# Reading a minibinder's interface with an anti-sigma B factor antagonist

Target, the anti-sigma B factor antagonist of Solidesulfovibrio carbinolicus: MNNTNTAVTIALTGDITHANSSQWHERLLAALHDVKGLVVDAADLRMLSSAGLRMLLLLHRTAASRGQLLALASLPAAARDVMSVTGFLQHFAVYDNVEEAQKVLQAQP

Starting binder, 76 residues: SEEDEEEFFEIYEKYEKIYAKAIRAIKKNDKGKIKKLKKPLIKVSKDLAKARKRFGLKDNAEEFDEYMKAYIRQID

In silico complex, binder last:
């Protein structure tokens, strides 16, 4: 279905809160349309609330249902820790940086 | 289930609100408020751990419990 060689990157930045998580969800979903996959660049992510975590889980489920690839890159230690202890991290392909994530996603058939 | 997921995130949001109050109290050196918030934070942390288990995530219960305790220790 969307097996182009395009894997787009979108930066997830700042505080991801209850107030803005729906806007982020819509933006990231739009980026998933008709592409092989999405790299979420979290280098400038300051805070990931429970709403942000839920949003990422929903995005993962959508990507999986469409056969699209989803990767998280450059997760700050605090966000990675929260995702790890809640059991959510294991659902995501996580990379140290965007370049590594893009290489892996683009290498997929 | 969707109900268990919704319950988990609802409780998690409550935990976040209580923890934020504790951090503000620490910044103000408000020892009375810090002491008042400790018991509610422990309660909601336990509720969150139970809700996580019902949600059906991989069993990280022991790691999750230690993570929550570490946050509570920061209040002291």
């Amino acid at each position: 279905m969307n097996n182009t060689n395009t894997a787009v990157t979108i930066a997830l930045t700042g505080d991801i809160t209850h107030a803005n998580s729906s806007q982020w969800h819509e933006r990231l979903l739009a980026a998933l349309h008709d592409v092989k996959g999405l790299v979420v660049d979290a280098a400038d992510l300051r805070m990931l609330s429970s709403a942000g975590l839920r949003m990422l889980l929903l995005l993962h489920r959508t990507a999986a249902s469409r056969g699209q690839l989803l990767a998280l890159a450059s997760l700050p230690a605090a966000a990675r820790d929260v995702m790890s202890v809640t059991g959510f991290l294991q659902h995501f392909a996580v990379y140290d940086n965007v370049e590594e994530a893009q290489k892996v996603l683009q290498a997929q058939p | 289930s969707e109900e268990d997921e919704e319950e988990f995130f609802e409780i998690y949001e409550k935990y976040e609100k209580i923890y934020a109050k504790a951090i503000r109290a620490i910044k103000k050196n408000d020892k009375g408020k810090i002491k008042k918030l400790k018991k509610p934070l422990i309660k909601v942390s336990k509720d969150l751990a139970k809700a996580r288990k019902r949600f059906g995530l991989k069993d990280n219960a022991e790691e999750f419990d230690e993570y929550m305790k570490a946050y509570i220790r920061q209040i002291d």

The binder's first helix lies along the target's Ser49, Ser50, Leu53, Arg54, Arg61 and Phe88. Its other two helices and their connecting loop meet the target around Ser84 to Phe88. Every structure and every effect on binding here comes from computation, not experiment.

Each mutant makes its replacements in the running best and is compared with it.

## 1. E2L and A20E

Q: With E2L and A20E, would you expect a stronger or weaker binder?

A: Stronger, by prediction. In helix 1, Leu2 grazes the target's Arg61, where Glu2 had no steady contact, while position 20 stays off the interface. The binder's Glu63 also gains contact with target Val85. Neither replacement can be credited alone; both carry forward.

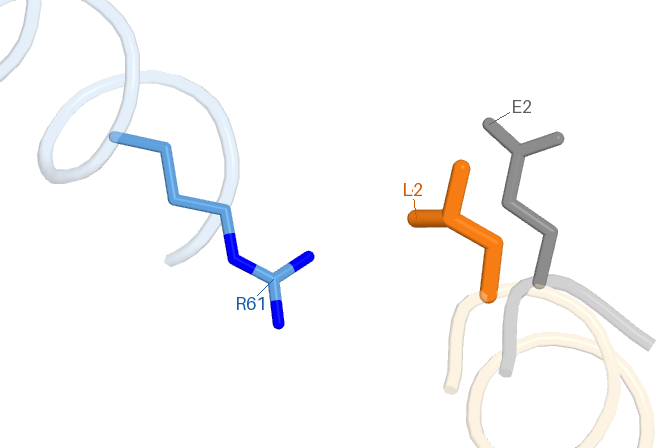
E2L near Arg61, with the old side chain gray, the new one orange and target residues blue. In every panel, a dashed line is a polar contact in that particular model; only those that persist from model to model count as bonds in the text.

## 2. F9Q and E63H

Q: Are F9Q and E63H predicted to be deleterious to binding?

A: Yes, severely, and the mutant cannot be placed reliably. Phe9 in helix 1 rests against the target's Ser50, Leu53, Arg54 and Phe88, a largely greasy patch that probably suits polar glutamine poorly. Replacing Glu63, beside target Val85, may also contribute.

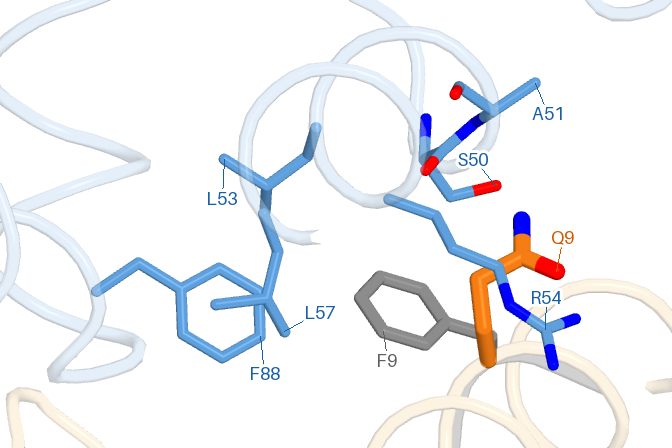
F9Q overlaid on the earlier pose, near target Leu53, Arg54 and Phe88.

## 3. L2M and F64H

Q: Is the L2M, F64H mutant predicted to strengthen or weaken binding?

A: To weaken it. Met2 loses the light touch on target Arg61. In helix 3, Phe64 covers the target's Val85 and Thr86, but His64 keeps only Val85. A more polar ring may suit this surface less well.

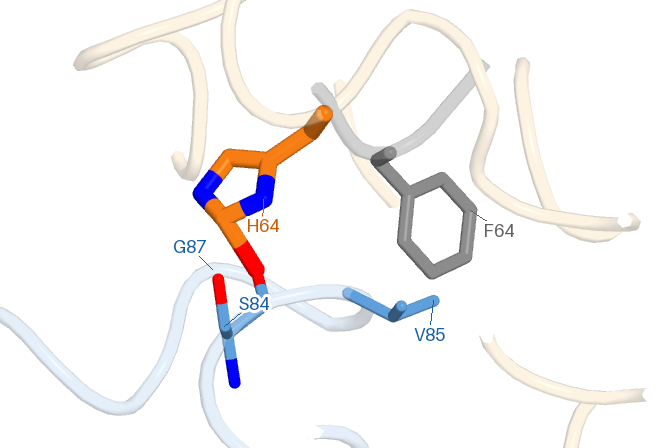
F64H near target Ser84, Val85 and Gly87, with the old binder overlaid on the new pose.

## 4. F55Y and Y67W

Q: Would F55Y with Y67W make a stronger or weaker predicted binder?

A: Neither; it is comparable to before. Tyr55 in helix 2 meets target Phe88 as phenylalanine does. Trp67 in helix 3 extends from target Val85 to Val82, without evident benefit. Neither is kept.

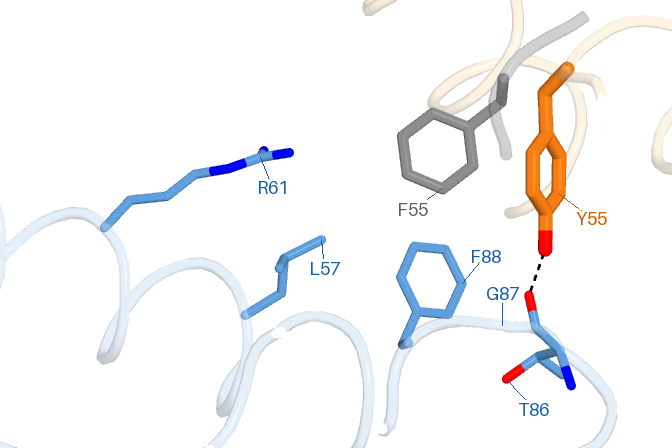
F55Y near target Leu57, Arg61 and Phe88.

## 5. E16D and D59R

Q: Do E16D and D59R harm predicted binding?

A: Yes, and the pose becomes uncertain. Glu16 in helix 1 lies against the target's Ser49 and Ser50, hydrogen bonding to Ser50's side chain and backbone. Aspartate offers the same charge with less reach. The loop's Asp59 only brushes target Gln90, though its charge reversal could also matter.

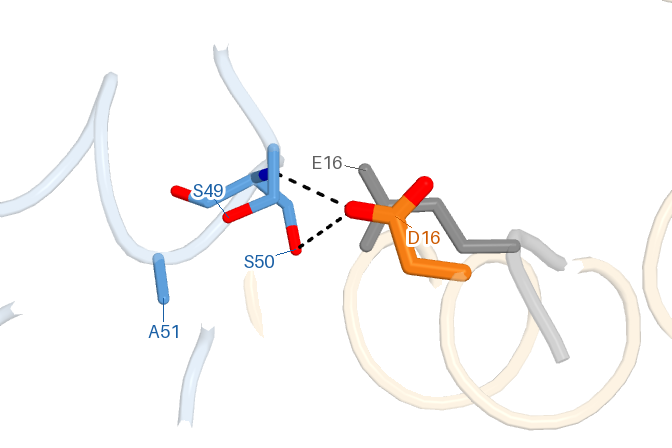
E16D near target Ser49, Ser50 and Ala51.

## 6. E13I

Q: Is E13I expected to strengthen or weaken binding?

A: To weaken it, leaving no dependable pose. Glu13 in helix 1 makes only glancing contact with the target's His18 and Ser50. Isoleucine's side chain cannot hydrogen bond, which may be a drawback at this polar edge in this design.

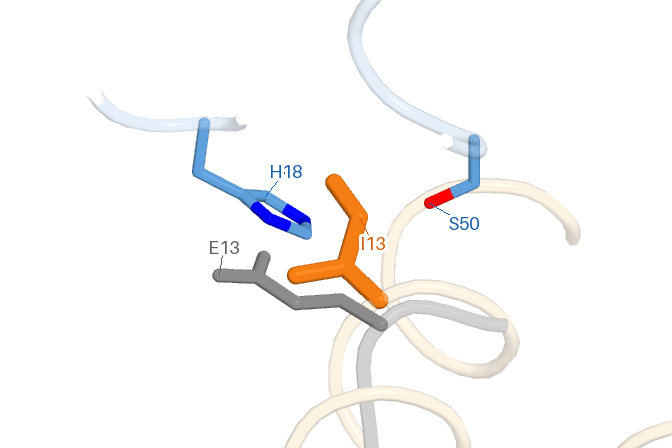
E13I near target His18 and Ser50.

## 7. E13D and R52A

Q: If E13D and R52A are made, is the modelled binder stronger or weaker?

A: Weaker. Asp13 gains a hydrogen bond to target Ser50, but the binder's Glu16 loses one to that same serine, so the acids may compete. In helix 2, Arg52 skims the target's Val85, Thr86 and Gly87, whereas alanine skims only Thr86.

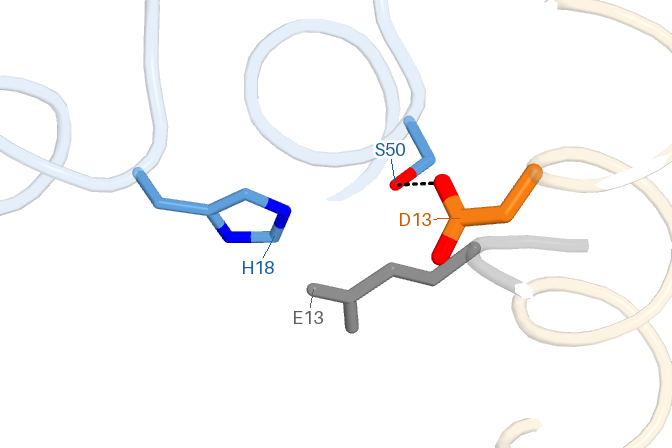
E13D near target His18 and Ser50.

## 8. E16D

Q: Is E16D alone deleterious to predicted binding?

A: Yes, severely, with no reliable placement. This isolates the loss of one methylene group. In this design, glutamate's length seems necessary to lie across target Ser49 and Ser50 while hydrogen bonding.

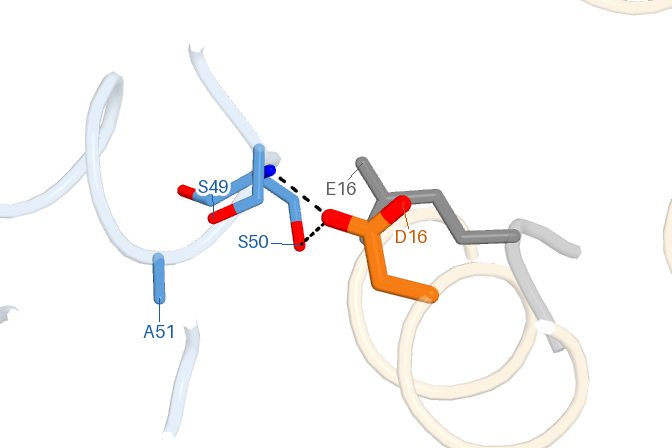
E16D beside target Ser49, Ser50 and Ala51.

## 9. F9D and E13N

Q: Is the F9D, E13N mutant predicted to strengthen or weaken binding?

A: To weaken it greatly, and its pose is unresolved. Aspartate would put a charge where Phe9 meets the target's Leu53 and Phe88, probably a costly burial. Asn13 also removes a charge near target His18, and the effects cannot be separated.

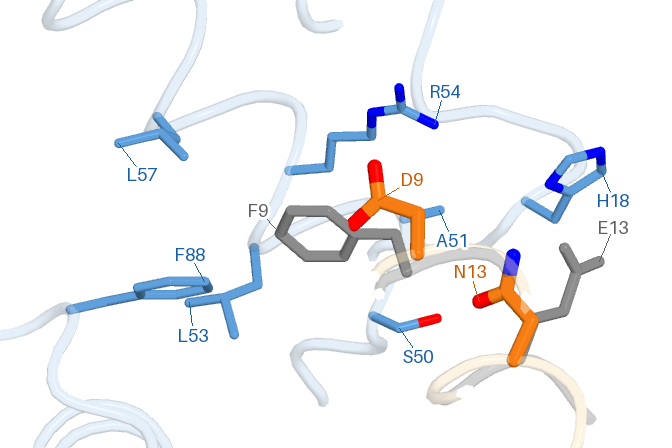
F9D and E13N overlaid on the earlier pose, near target His18, Leu53 and Phe88.

## 10. Y12T and R52H

Q: Would you expect Y12T with R52H to give a stronger or weaker binder?

A: Far weaker, by prediction, with no trustworthy pose. Tyr12 in helix 1 spans the target's Ser50 and Thr86, a gap threonine is probably too small to bridge. Histidine also shortens the side chain at position 52, near target Val85 to Gly87.

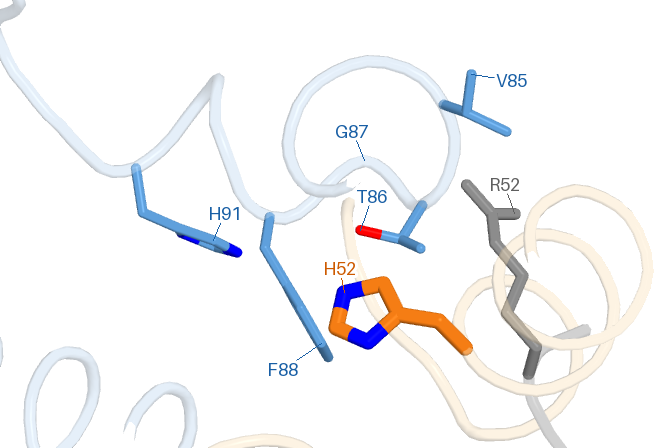
R52H near target Val85, Thr86 and Gly87.

## 11. F9V and N60Q

Q: Are F9V and N60Q expected to impair binding?

A: Yes, greatly, and the model finds no convincing arrangement. Valine is hydrophobic, but may be too short to fill Phe9's place by target Leu53 and Phe88. Gln60 lengthens a loop residue that lightly touches the target around Ser84 and Val85, and may share responsibility.

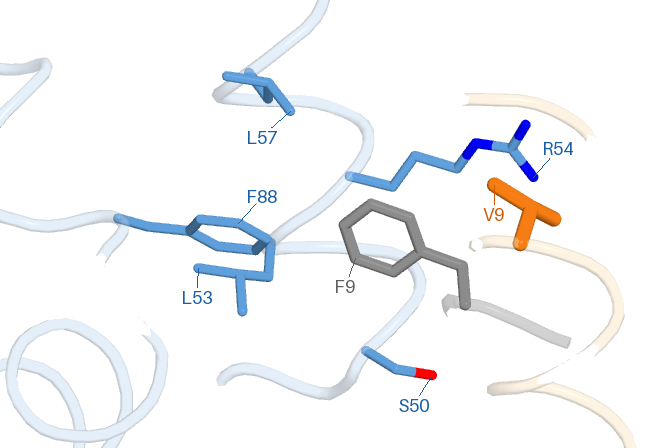
F9V overlaid on the earlier pose, near target Leu53, Arg54 and Phe88.

## 12. Y15F

Q: Is Y15F predicted to strengthen or weaken binding?

A: To strengthen it. Neither ring at this helix 1 position contacts the target steadily. However, the binder's Glu16 gains a hydrogen bond to target His18, and its Tyr67 reaches target Val82. Removing the hydroxyl may subtly resettle the helices. Y15F joins the running best.

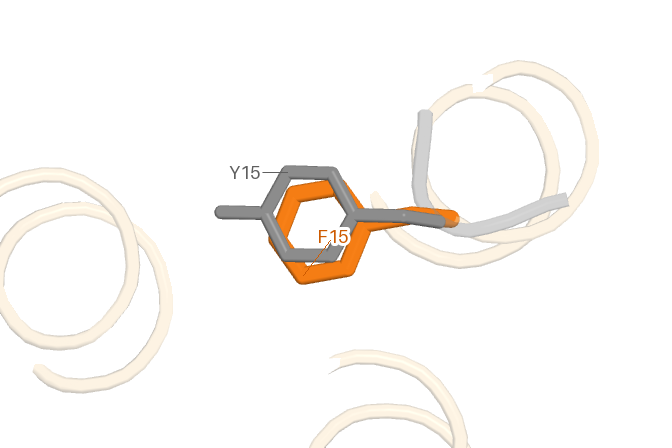
Y15F, with no target residue close enough to draw.

## 13. I11V and E16D

Q: With I11V and E16D, is the predicted binder stronger or weaker?

A: Much weaker. Asp16 still hydrogen bonds to target Ser50, but loses glutamate's bond to His18 and its close fit against Ser49 and Ser50. The binder's Glu5 also loses its salt bridge to target Arg54. Position 11 stays off the interface, though valine could alter the binder's own packing.

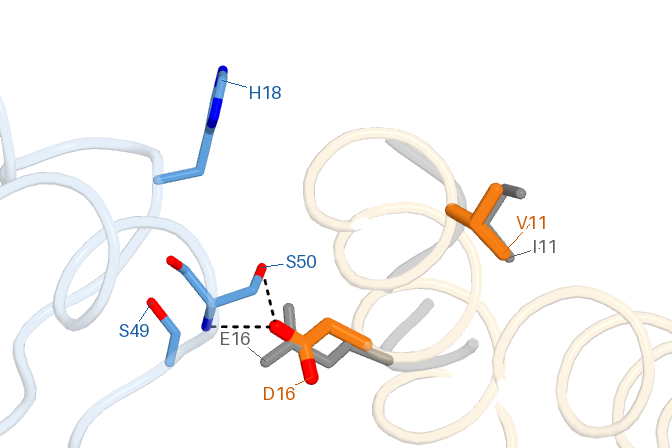
E16D and I11V, with target His18, Ser49 and Ser50.

## 14. F9L and R52K

Q: Are F9L and R52K deleterious to predicted binding?

A: No; together they are advantageous. Leu9 keeps contact with the target's Arg54 and Phe88 and trades Ser50 for Leu53, suggesting that a large aliphatic side chain also fits. Lys52 rests against target Thr86, giving up arginine's hydrogen bond to the Val85 backbone. Both enter the running best.

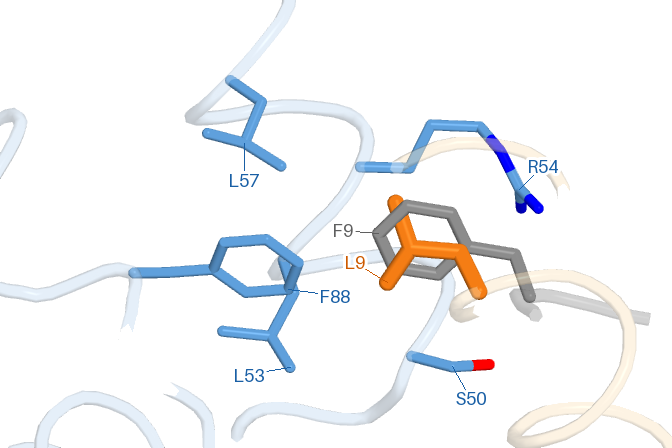
F9L near target Leu53, Arg54 and Phe88.

## 15. L9F, I26K and F55A

Q: Is the L9F, I26K, F55A mutant predicted to strengthen or weaken binding?

A: To strengthen it. The restored Phe9 keeps leucine's partners and also reaches target Leu57. Ala55 gives up contact with target Phe88, while position 26 in helix 1 remains off the interface. The binder's Lys58 gains a hydrogen bond to the target's Ser84 backbone. All three carry forward, with their individual contributions unknown.

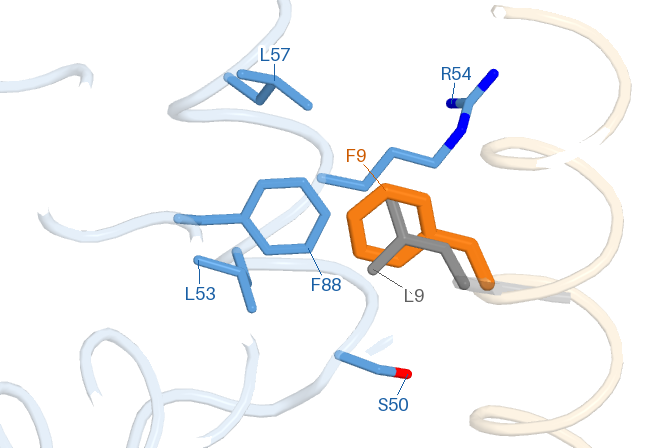
L9F near target Leu53, Arg54, Leu57 and Phe88.

## 16. E13I and K58Y

Q: Would E13I with K58Y make a stronger or weaker modelled binder?

A: Neither; it stays about level. Ile13 trades glutamate's hydrogen bond to target His18 for contact with Ala51. In the loop, Tyr58 loses lysine's contacts with target Ser84 and Gly87, but the binder's Asn60 shifts its hydrogen bond from the Val85 backbone to Ser84's. Such exchanges may offset each other. Neither replacement is kept.

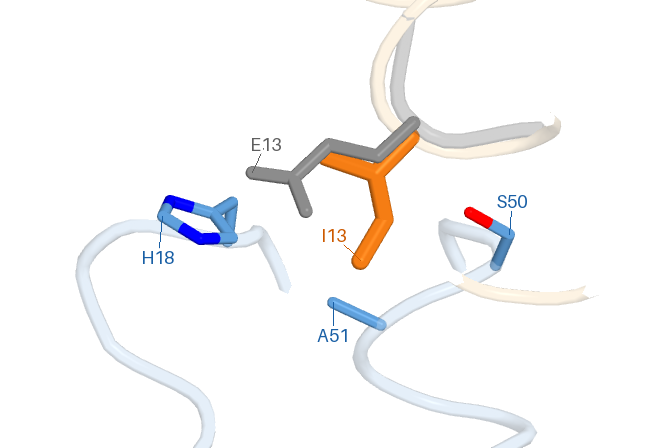
E13I near target His18, Ser50 and Ala51.

## 17. E7D and E16D

Q: Do E7D and E16D harm predicted binding?

A: No, they are roughly neutral. Asp16 retains the hydrogen bonds to target Ser50 but loses the snug fit against Ser49 and Ser50. Position 7 has no steady target contact, and the binder's Glu6 loses its salt bridge to target Arg54. The contacts do not explain why E16D is tolerated here. The running best stands.

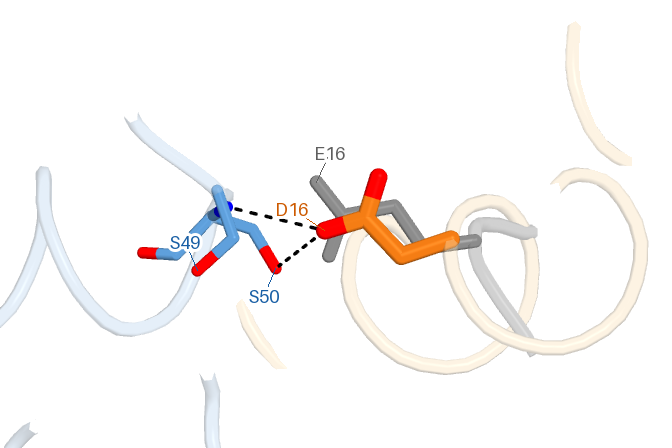
E16D near target Ser49 and Ser50.

## What this target wants

Mutant 15 is the best overall. It carries E2L, Y15F, A20E, I26K, R52K and F55A, has a confidently modelled interface, and is predicted to bind far better than the start.

Final binder: SLEDEEEFFEIYEKFEKIYEKAIRAKKKNDKGKIKKLKKPLIKVSKDLAKAKKRAGLKDNAEEFDEYMKAYIRQID

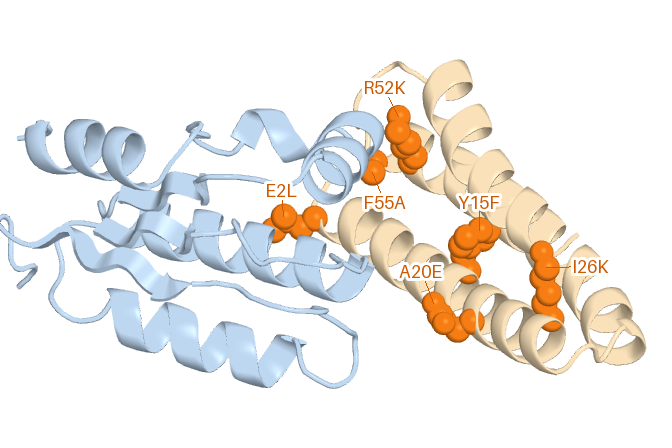
The final complex, with the target pale blue, the binder pale orange and side chains that differ from the start as orange spheres.

The predictions favor a large hydrophobic side chain, phenylalanine or leucine, at binder position 9, against the target's Leu53, Arg54 and Phe88. In the final design, the binder's Phe8 and Leu57 also contact target Phe88, and its Tyr12 lies against target Ser50.

At the polar edge, they favor glutamate at binder position 16, bonded to target Ser50, and at 13, beside target His18. The binder's Glu5 and Glu6 pair with target Arg61 and Arg54, respectively. The binder's Phe64 and Tyr67 cover target Val85, its Lys52 meets target Thr86, and its Lys58 and Asn60 bond to the nearby target backbone. Away from the interface, phenylalanine is preferred to tyrosine at binder position 15.

The predictions disfavor small or polar residues at binder position 9 and, less certainly, Thr12 and His64, although all were tried alongside other replacements. Asp16 and Ile13 are also best avoided: each lowers predicted binding alone and is merely tolerated in a later mutant.